# Replacements in a minibinder against an L,D-TPase catalytic domain-containing protein

The starting design was a 72-residue minibinder that lay with two strands against its target, an L,D-TPase catalytic domain-containing protein from a marine sediment metagenome.

Target sequence: MYPVSTSKYGVGNEKNSMKTPLGTHFIAEKIGDGAKIGTIFELCENTGEIAEIYTDAKDIKEDVITTRILWLKGIVPGVNEGEGVDSYNRHIYIHGSPEEGLIGTPASNGCIRMKNKDIIELFDSISEGTLVGIHE

Starting design: QIYLGLLDDFKKDGKLLPKFNLLSTSDEDKEYSFDYENFSITFKDGKIIVKNLKTGKEKVFKNPSDYVELDF

Structure prediction before any mutation:
Amino acid sequence: MYPVSTSKYGVGNEKNSMKTPLGTHFIAEKIGDGAKIGTIFELCENTGEIAEIYTDAKDIKEDVITTRILWLKGIVPGVNEGEGVDSYNRHIYIHGSPEEGLIGTPASNGCIRMKNKDIIELFDSISEGTLVGIHE
Amino acid sequence: QIYLGLLDDFKKDGKLLPKFNLLSTSDEDKEYSFDYENFSITFKDGKIIVKNLKTGKEKVFKNPSDYVELDF
């Protein structure tokens, strides 16, 4: 079991809600295979920059994506797939974070954050098409 | 609390071979359940309890490090 952080605004499936969506998804895309731990991604692209990792409770204000990206796609029409509620088009990821000290507390704007070592381990153990159930 | 149950699967010889991962916003070792095809899958006490919802048969898998067979 891996500890994660989800949205500080709670759960919700609506576009622009900044909330973590519920229901069944799958891993549509795996991004960042072979990247060094702490590699910063922007718009799902490797920037070549390495983030400083904070193990204390430091909030660096921006939602920085590091190390690996697992891009979620909803499969439940009208819940997490389709106009206004589409997790894929909302860019909902499971991803690494430089704010490792905050993992386990609500901190994101919708994505699921993991410690950088943990997301490498998860990423290497699963494939595209892996089902993901998100529940309260 | 929010839980994410991950199920990676493939078929071999007509059998489903799922692999499970669990993510949680809590440190508590808590029971998790979700449905997958005709099965109900429960993670509890370091075990995976799989119930075939059509037959009512159950299998218990303790801490598998790899894919498990769903052939019942």

In binder strand 1, Y3, G5 and L7 formed backbone hydrogen bonds with target H135, G133 and L131. In strand 2, L22 and S24 paired with the target's N-terminal segment. All structures and outcomes were computed rather than measured, so every statement about binding is a prediction from a modelled interface. Each round applied replacements to the best design so far, called the reference.

## The two interface strands

Round 1 tried D8S, L23A, S26N and E28I. D8 had touched target I126 and hydrogen-bonded to S127 and T130, while L23 lay against target Y2, V4, M114 and L122. In the following binder loop, S26 grazed target M1 and E28 had no lasting contact. The predicted outcome was a loss of binding, and the reference stayed. The variant could not be placed reliably. Shortening D8 or L23 may have removed an anchor, but neither change was isolated.

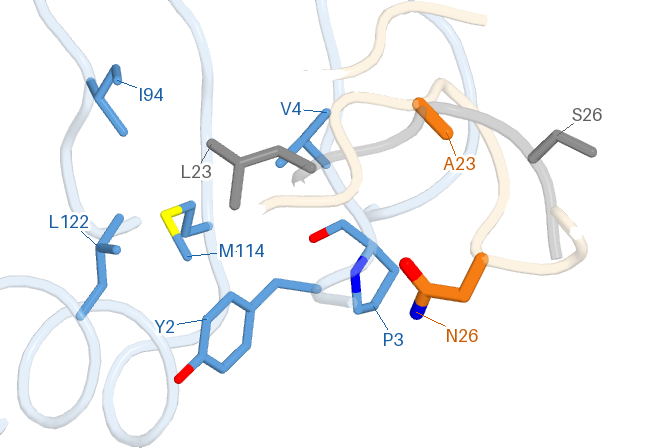
L23A and S26N laid onto the earlier pose near target Y2, V4, M114 and L122, with old side chains gray, new ones orange and target residues blue. Throughout, dashed lines are the polar contacts of just the one model drawn; the description keeps to bonds found in a majority of the models.

Round 2 made Y3F and L4I in strand 1. Y3 had paired with target H135 and touched E136, and L4 had contacted target I94, I112, V132 and I134. The pair made for a better predicted binder and became the reference. F3 kept the backbone bond without the target E136 contact, and I4 touched only target I112 and I134. These reduced contacts did not explain the gain, though β-branched isoleucine may have favored the strand conformation.

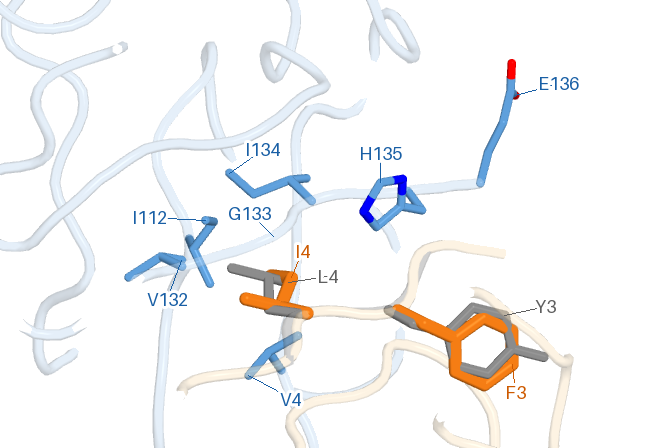
L4I and Y3F beside target I112, I134, H135 and E136.

Round 3 introduced N21V and S24T in strand 2. N21 had touched target L122, while S24 touched target M1 and paired with Y2 and V4. With both in place, modelled binding was stronger than for the reference, and both were carried forward. V21 additionally reached target Y2, T24 kept the serine's contacts, and binder Y36 left target L131. Valine plausibly suited its nonpolar neighbors better than an amide did, though the credit could not be divided.

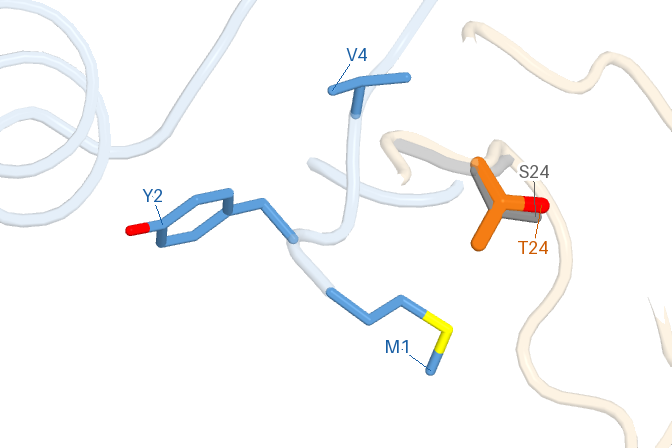
S24T beside target M1, Y2 and V4.

Round 4 combined L7M and K30V. L7 had paired with and rested against target L131, whereas loop residue K30 had no regular partner. Versus the reference, the variant was predicted to be much the weaker binder and was dropped. No dependable placement emerged, so contacts could not show which replacement mattered.

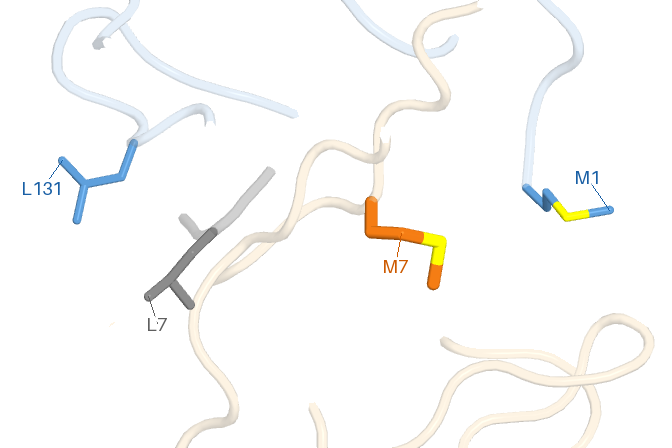
L7M laid onto the earlier pose near target M1 and L131.

Round 5 put G5E and L7E into strand 1, where G5 had paired with target G133 and L7 with target L131. The computed outcome was a large loss of binding, leaving the reference unchanged. The binding geometry was uncertain. Neighboring negative charges on one strand face may have repelled each other, and glutamate would be a poor partner for the target's leucine.

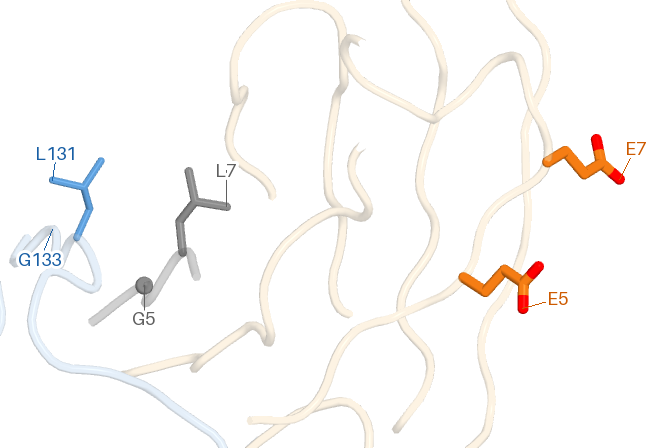
G5E and L7E laid onto the earlier pose beside target L131 and G133.

Round 6 tested I4V and L22D. I4 had contacted target I112 and I134, and L22 had touched target M1 while pairing with Y2. These made for a far worse binder in the model and were not kept. Without a reliable pose the cause remained open, although both replacements removed nonpolar surface and aspartate generally suits strands poorly.

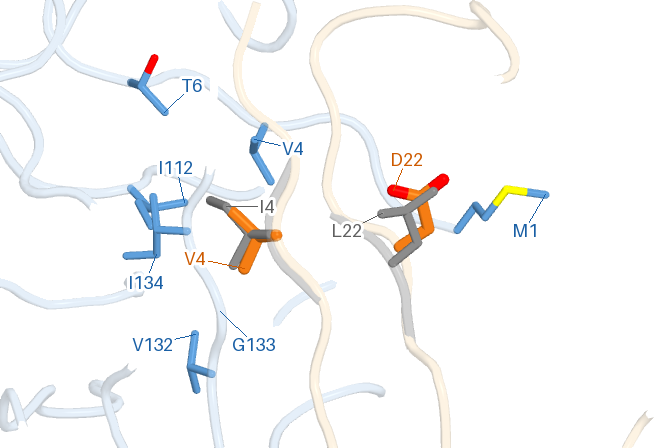
I4V and L22D with target M1, I112 and I134.

Round 7 combined I2L, G5S, L23W and T24I. I2 had touched target T6 and V11, G5 had paired with target G133, L23 had met the patch around target M114, and T24 had lain along target M1, Y2 and V4. With these in place, predicted binding was far weaker, and the reference stood. The variant found no convincing placement. Tryptophan may have been too bulky for the leucine's site, but the other replacements could also have contributed.

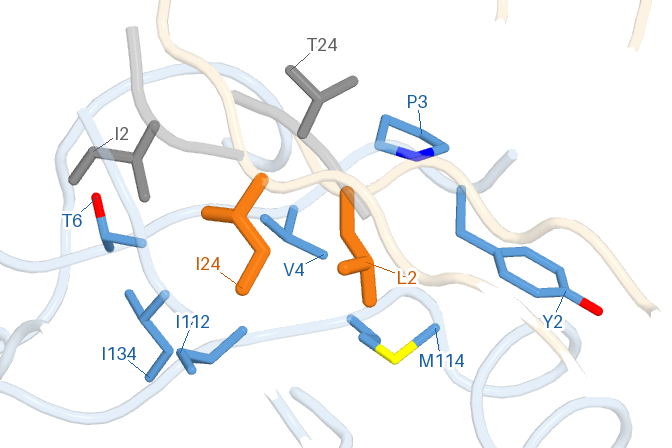
T24I and I2L laid onto the earlier pose near target Y2, V4 and T6.

Round 8 made G5Q, L7M, D9V and T24S. G5 had offered only its backbone to target G133, L7 had rested against target L131, D9 had no stable contact, and T24 had bound the target's N-terminal segment. Versus the reference, this was predicted to be much the stronger binder, and all four were carried forward.

Q5 kept the backbone bond and also lay against target G133 and H135, while binder Y32 gained a hydrogen bond to that histidine. M7 retained only its backbone pairing, V9 stayed unengaged, S24 matched the threonine's contacts, and binder L22 eased away from target M1. A target glycine leaves room for a long side chain alongside it, so neutral glutamine was a plausible but unisolated contributor. L7M, also present in round 4, was evidently tolerable here.

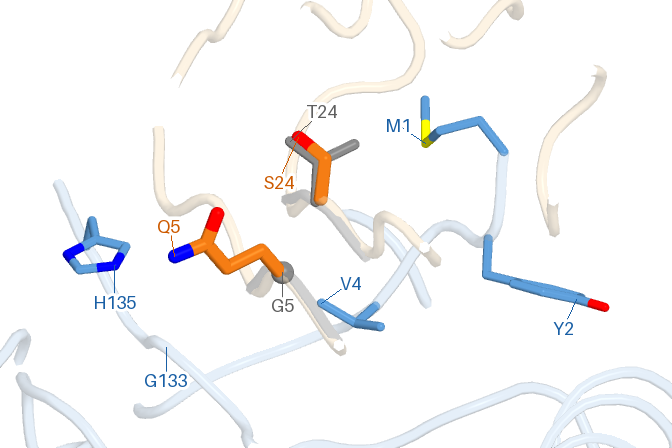
T24S and G5Q with target M1, Y2, V4, G133 and H135.

## The target's S127 loop and N-terminus

Round 9 tried D8M and D27S. D8 had touched target I126 and T130 and hydrogen-bonded to T130 and to both the backbone and side chain of S127. Binder loop residue D27 had no persistent contact. The predicted outcome was a large loss of binding, and the pair was discarded. The binder sat differently, with neither new residue engaging the target. Methionine could not reproduce the carboxylate's hydrogen bonds, which had probably helped locate the strand.

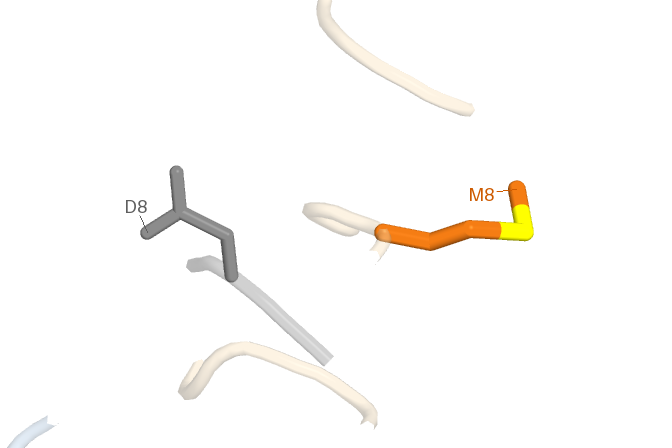
D8M with the old binder laid onto the new pose and no target residue near enough to draw.

Round 10 paired L22T with T42V. L22 now only brushed target M1 and Y2, and T42, in strand 4, had no regular target partner. The pair made for a far worse predicted binder and was set aside. T22 touched target M1 and paired with Y2, while binder L23 reached target I94 and binder Y36 reached target L131. However, Q5 lost its packing against target G133, Y32 its bond to target H135, and P64 its contact with target Y2. Those binder contacts may have mattered more than the new ones.

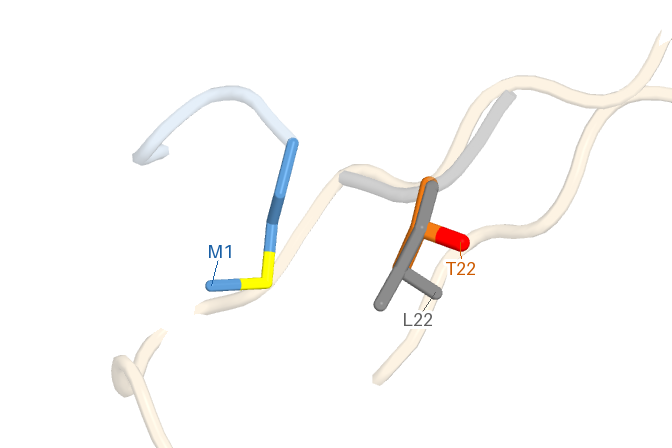
L22T beside target M1.

Round 11 combined D8M and L22T, replacing the aspartate bonded to target S127 and T130 and the leucine near target M1. With both in place, computed binding was far weaker, so the reference remained. M8 touched target S125, I126 and T130 without hydrogen bonds. T22 again engaged target M1 and Y2, and binder F3 settled against target H135. Binder Q5, K19 and T25 lost, respectively, packing with target G133, a bond to the S125 backbone and contact with T6. The new contacts apparently could not replace the polar anchoring.

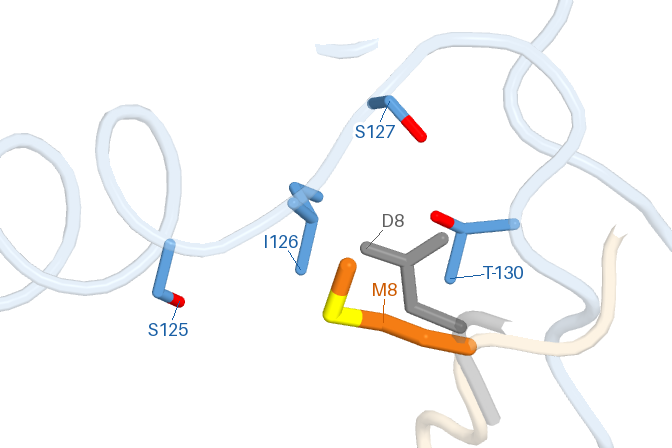
D8M beside target S125, I126, S127 and T130.

## Binder loops and the adjoining strands

Round 12 made the loop replacements E37D and N63I. E37 had no lasting contact, and N63 had skimmed target M1 and Y2. Versus the reference, the variant was expected to be the weaker binder and was not retained. D37 remained unengaged and I63 grazed only target M1. Binder L22 regained target M1, but Y32 lost its bond to target H135 and P64 left target Y2, suggesting an indirect shift in the binder's supporting contacts.

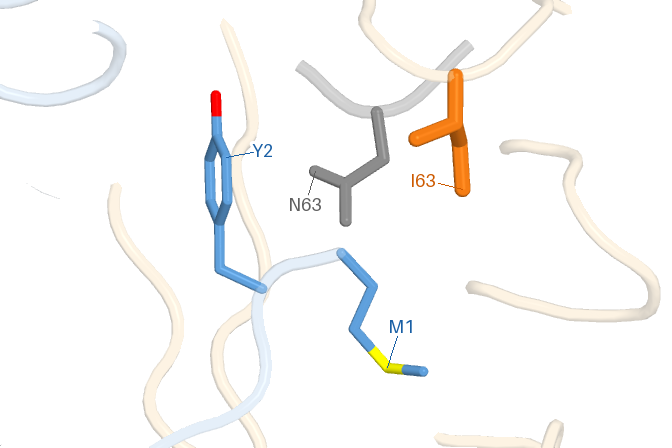
N63I near target M1 and Y2.

Round 13 tested F3L, L22I, S26D and P64V. F3 had paired with target H135, L22 and S26 had lightly met the target's N-terminus, and P64 had rested against target Y2. The modelled outcome was a large loss of binding, and none was kept. L3 preserved the pairing, I22 engaged target M1 and Y2, and binder Y36 reached target L131. D26 and V64 had no stable contacts, and Q5 lost its packing with target G133. Removing proline may have loosened its loop, among other possible causes.

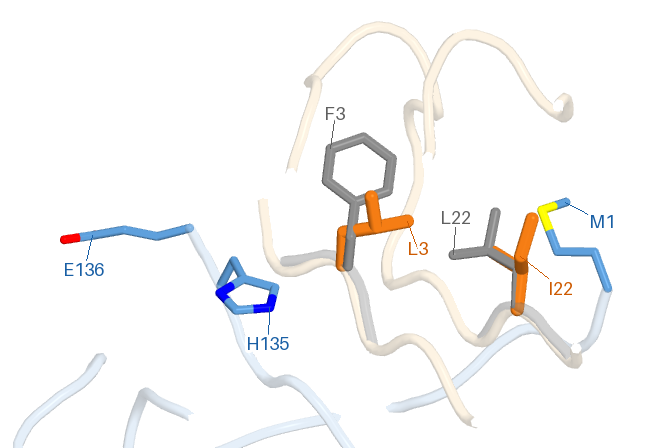
F3L and L22I with target M1, H135 and E136.

Round 14 introduced M7A and L23G. M7 had paired with target L131, and L23 had nestled among target Y2, V4, M114 and L122. These made for a far worse computed binder, and the reference held. No trustworthy pose resulted. Glycine probably left the nonpolar patch uncovered and made strand 2 more flexible, consistent with the loss that accompanied L23A, though M7A may have contributed.

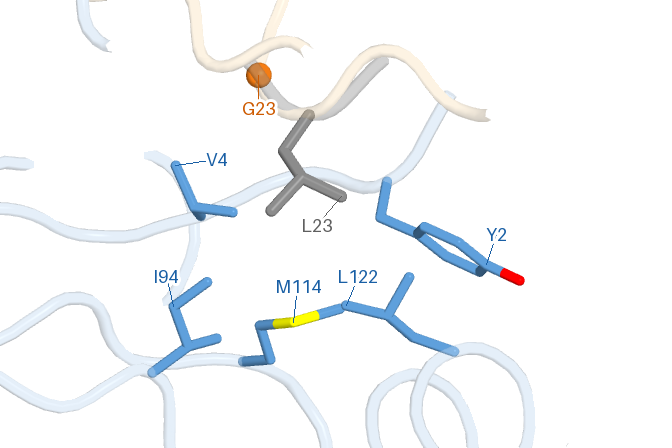
L23G among target Y2, V4, I94, M114 and L122.

Round 15 combined D8M with Y67E. D8 had hydrogen-bonded to target S127 and T130, and loop residue Y67 had grazed target S125. With these in place, predicted binding was weaker than for the reference, which stayed. M8 touched target I126, S127 and T130 without hydrogen bonding, and E67 had no regular contact. Nonpolar bulk again seemed a poor substitute for aspartate beside hydroxyl groups.

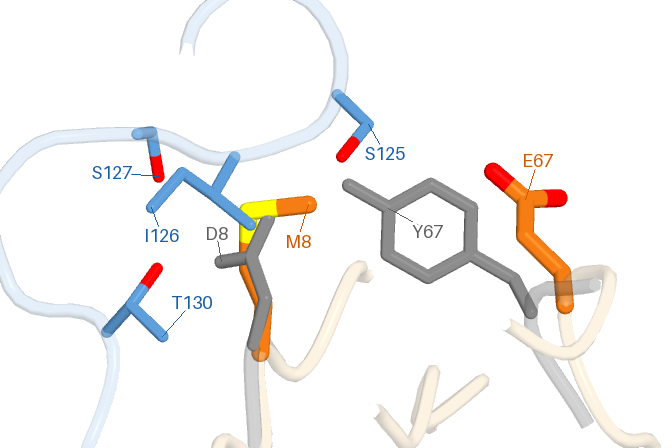
D8M and Y67E near target S125, I126, S127 and T130.

Round 16 made Q5G, K30V, N63D and P64N. Q5 had lain against target G133 and H135, K30 was unengaged, N63 had brushed target M1 and Y2, and P64 had touched target Y2. Versus the reference, the variant was predicted to be much the weaker binder and was dropped. G5 kept only its backbone bond, and the replaced loop residues made no stable contacts. Binder Y32 now touched and hydrogen-bonded to target G133, while binder D8 lost target I126 and its bond to the S127 backbone. This fitted useful roles for Q5 and P64 without isolating either.

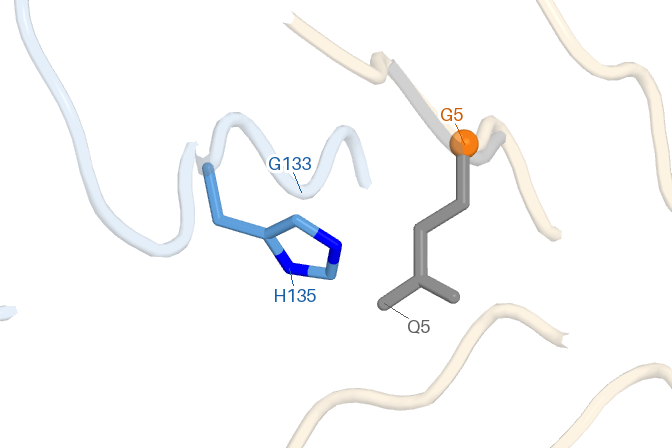
Q5G beside target G133 and H135.

Round 17 tried D8K and S26T. D8 had bonded to target S127 and T130, and S26 had skimmed target M1. The predicted outcome was a large loss of binding, and neither was adopted. The variant could not be positioned with confidence. Lysine, longer and positively charged, could not accept the aspartate's hydrogen bonds, a likely reason shared with the other replacements there.

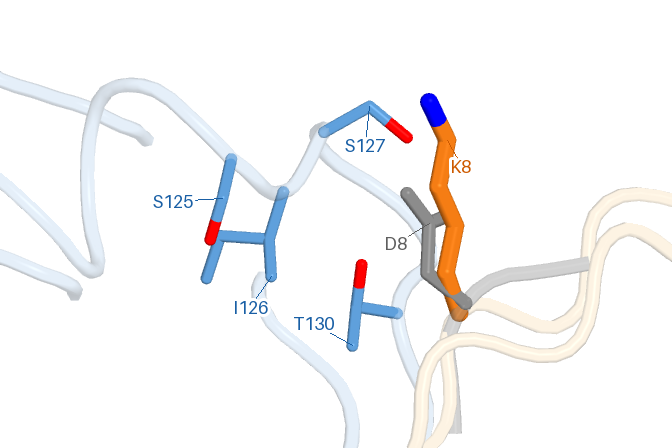
D8K near target S125, I126, S127 and T130.

## The whole interface

The best design was the round 8 variant, predicted to bind far better than the start and modelled with a confident interface. It carried Y3F, L4I, G5Q, L7M, D9V and N21V, with position 24 returned to serine.

Final design: QIFIQLMDVFKKDGKLLPKFVLLSTSDEDKEYSFDYENFSITFKDGKIIVKNLKTGKEKVFKNPSDYVELDF

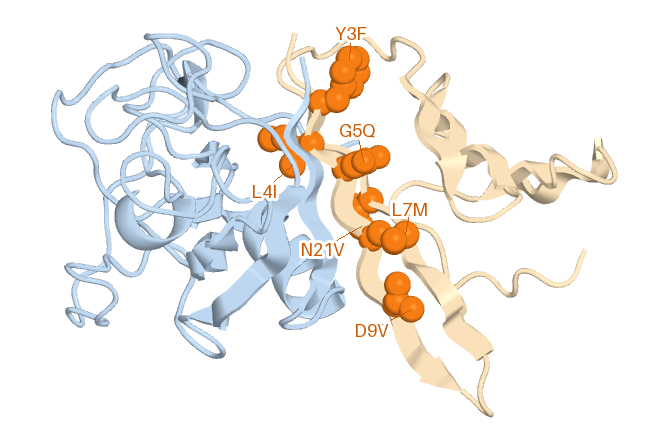
The final complex, with the target pale blue, the binder pale orange and side chains that differ from the start as orange spheres.

The predictions favored a binder that paired one strand with target L131 to H135 and another with target Y2 to V4. On strand 1, they favored nonpolar I4 against target I112 and I134, with the unvaried L6 against target L122 and V132. Neutral Q5 lay beside target G133 and H135, supported by binder Y32, and D8 supplied a short hydrogen-bond acceptor for target S127 and T130. On strand 2, they favored nonpolar V21, medium-sized L23 in the patch around target M114, and a small hydroxyl residue at 24, with binder P64 against target Y2.

The predictions disfavored variants that replaced binder D8, L22 or P64, shrank or enlarged L23, or put glutamates at positions 5 and 7. Because every round combined replacements, these preferences remained inferences, best supported by the repeated losses at binder positions 8, 22 and 23.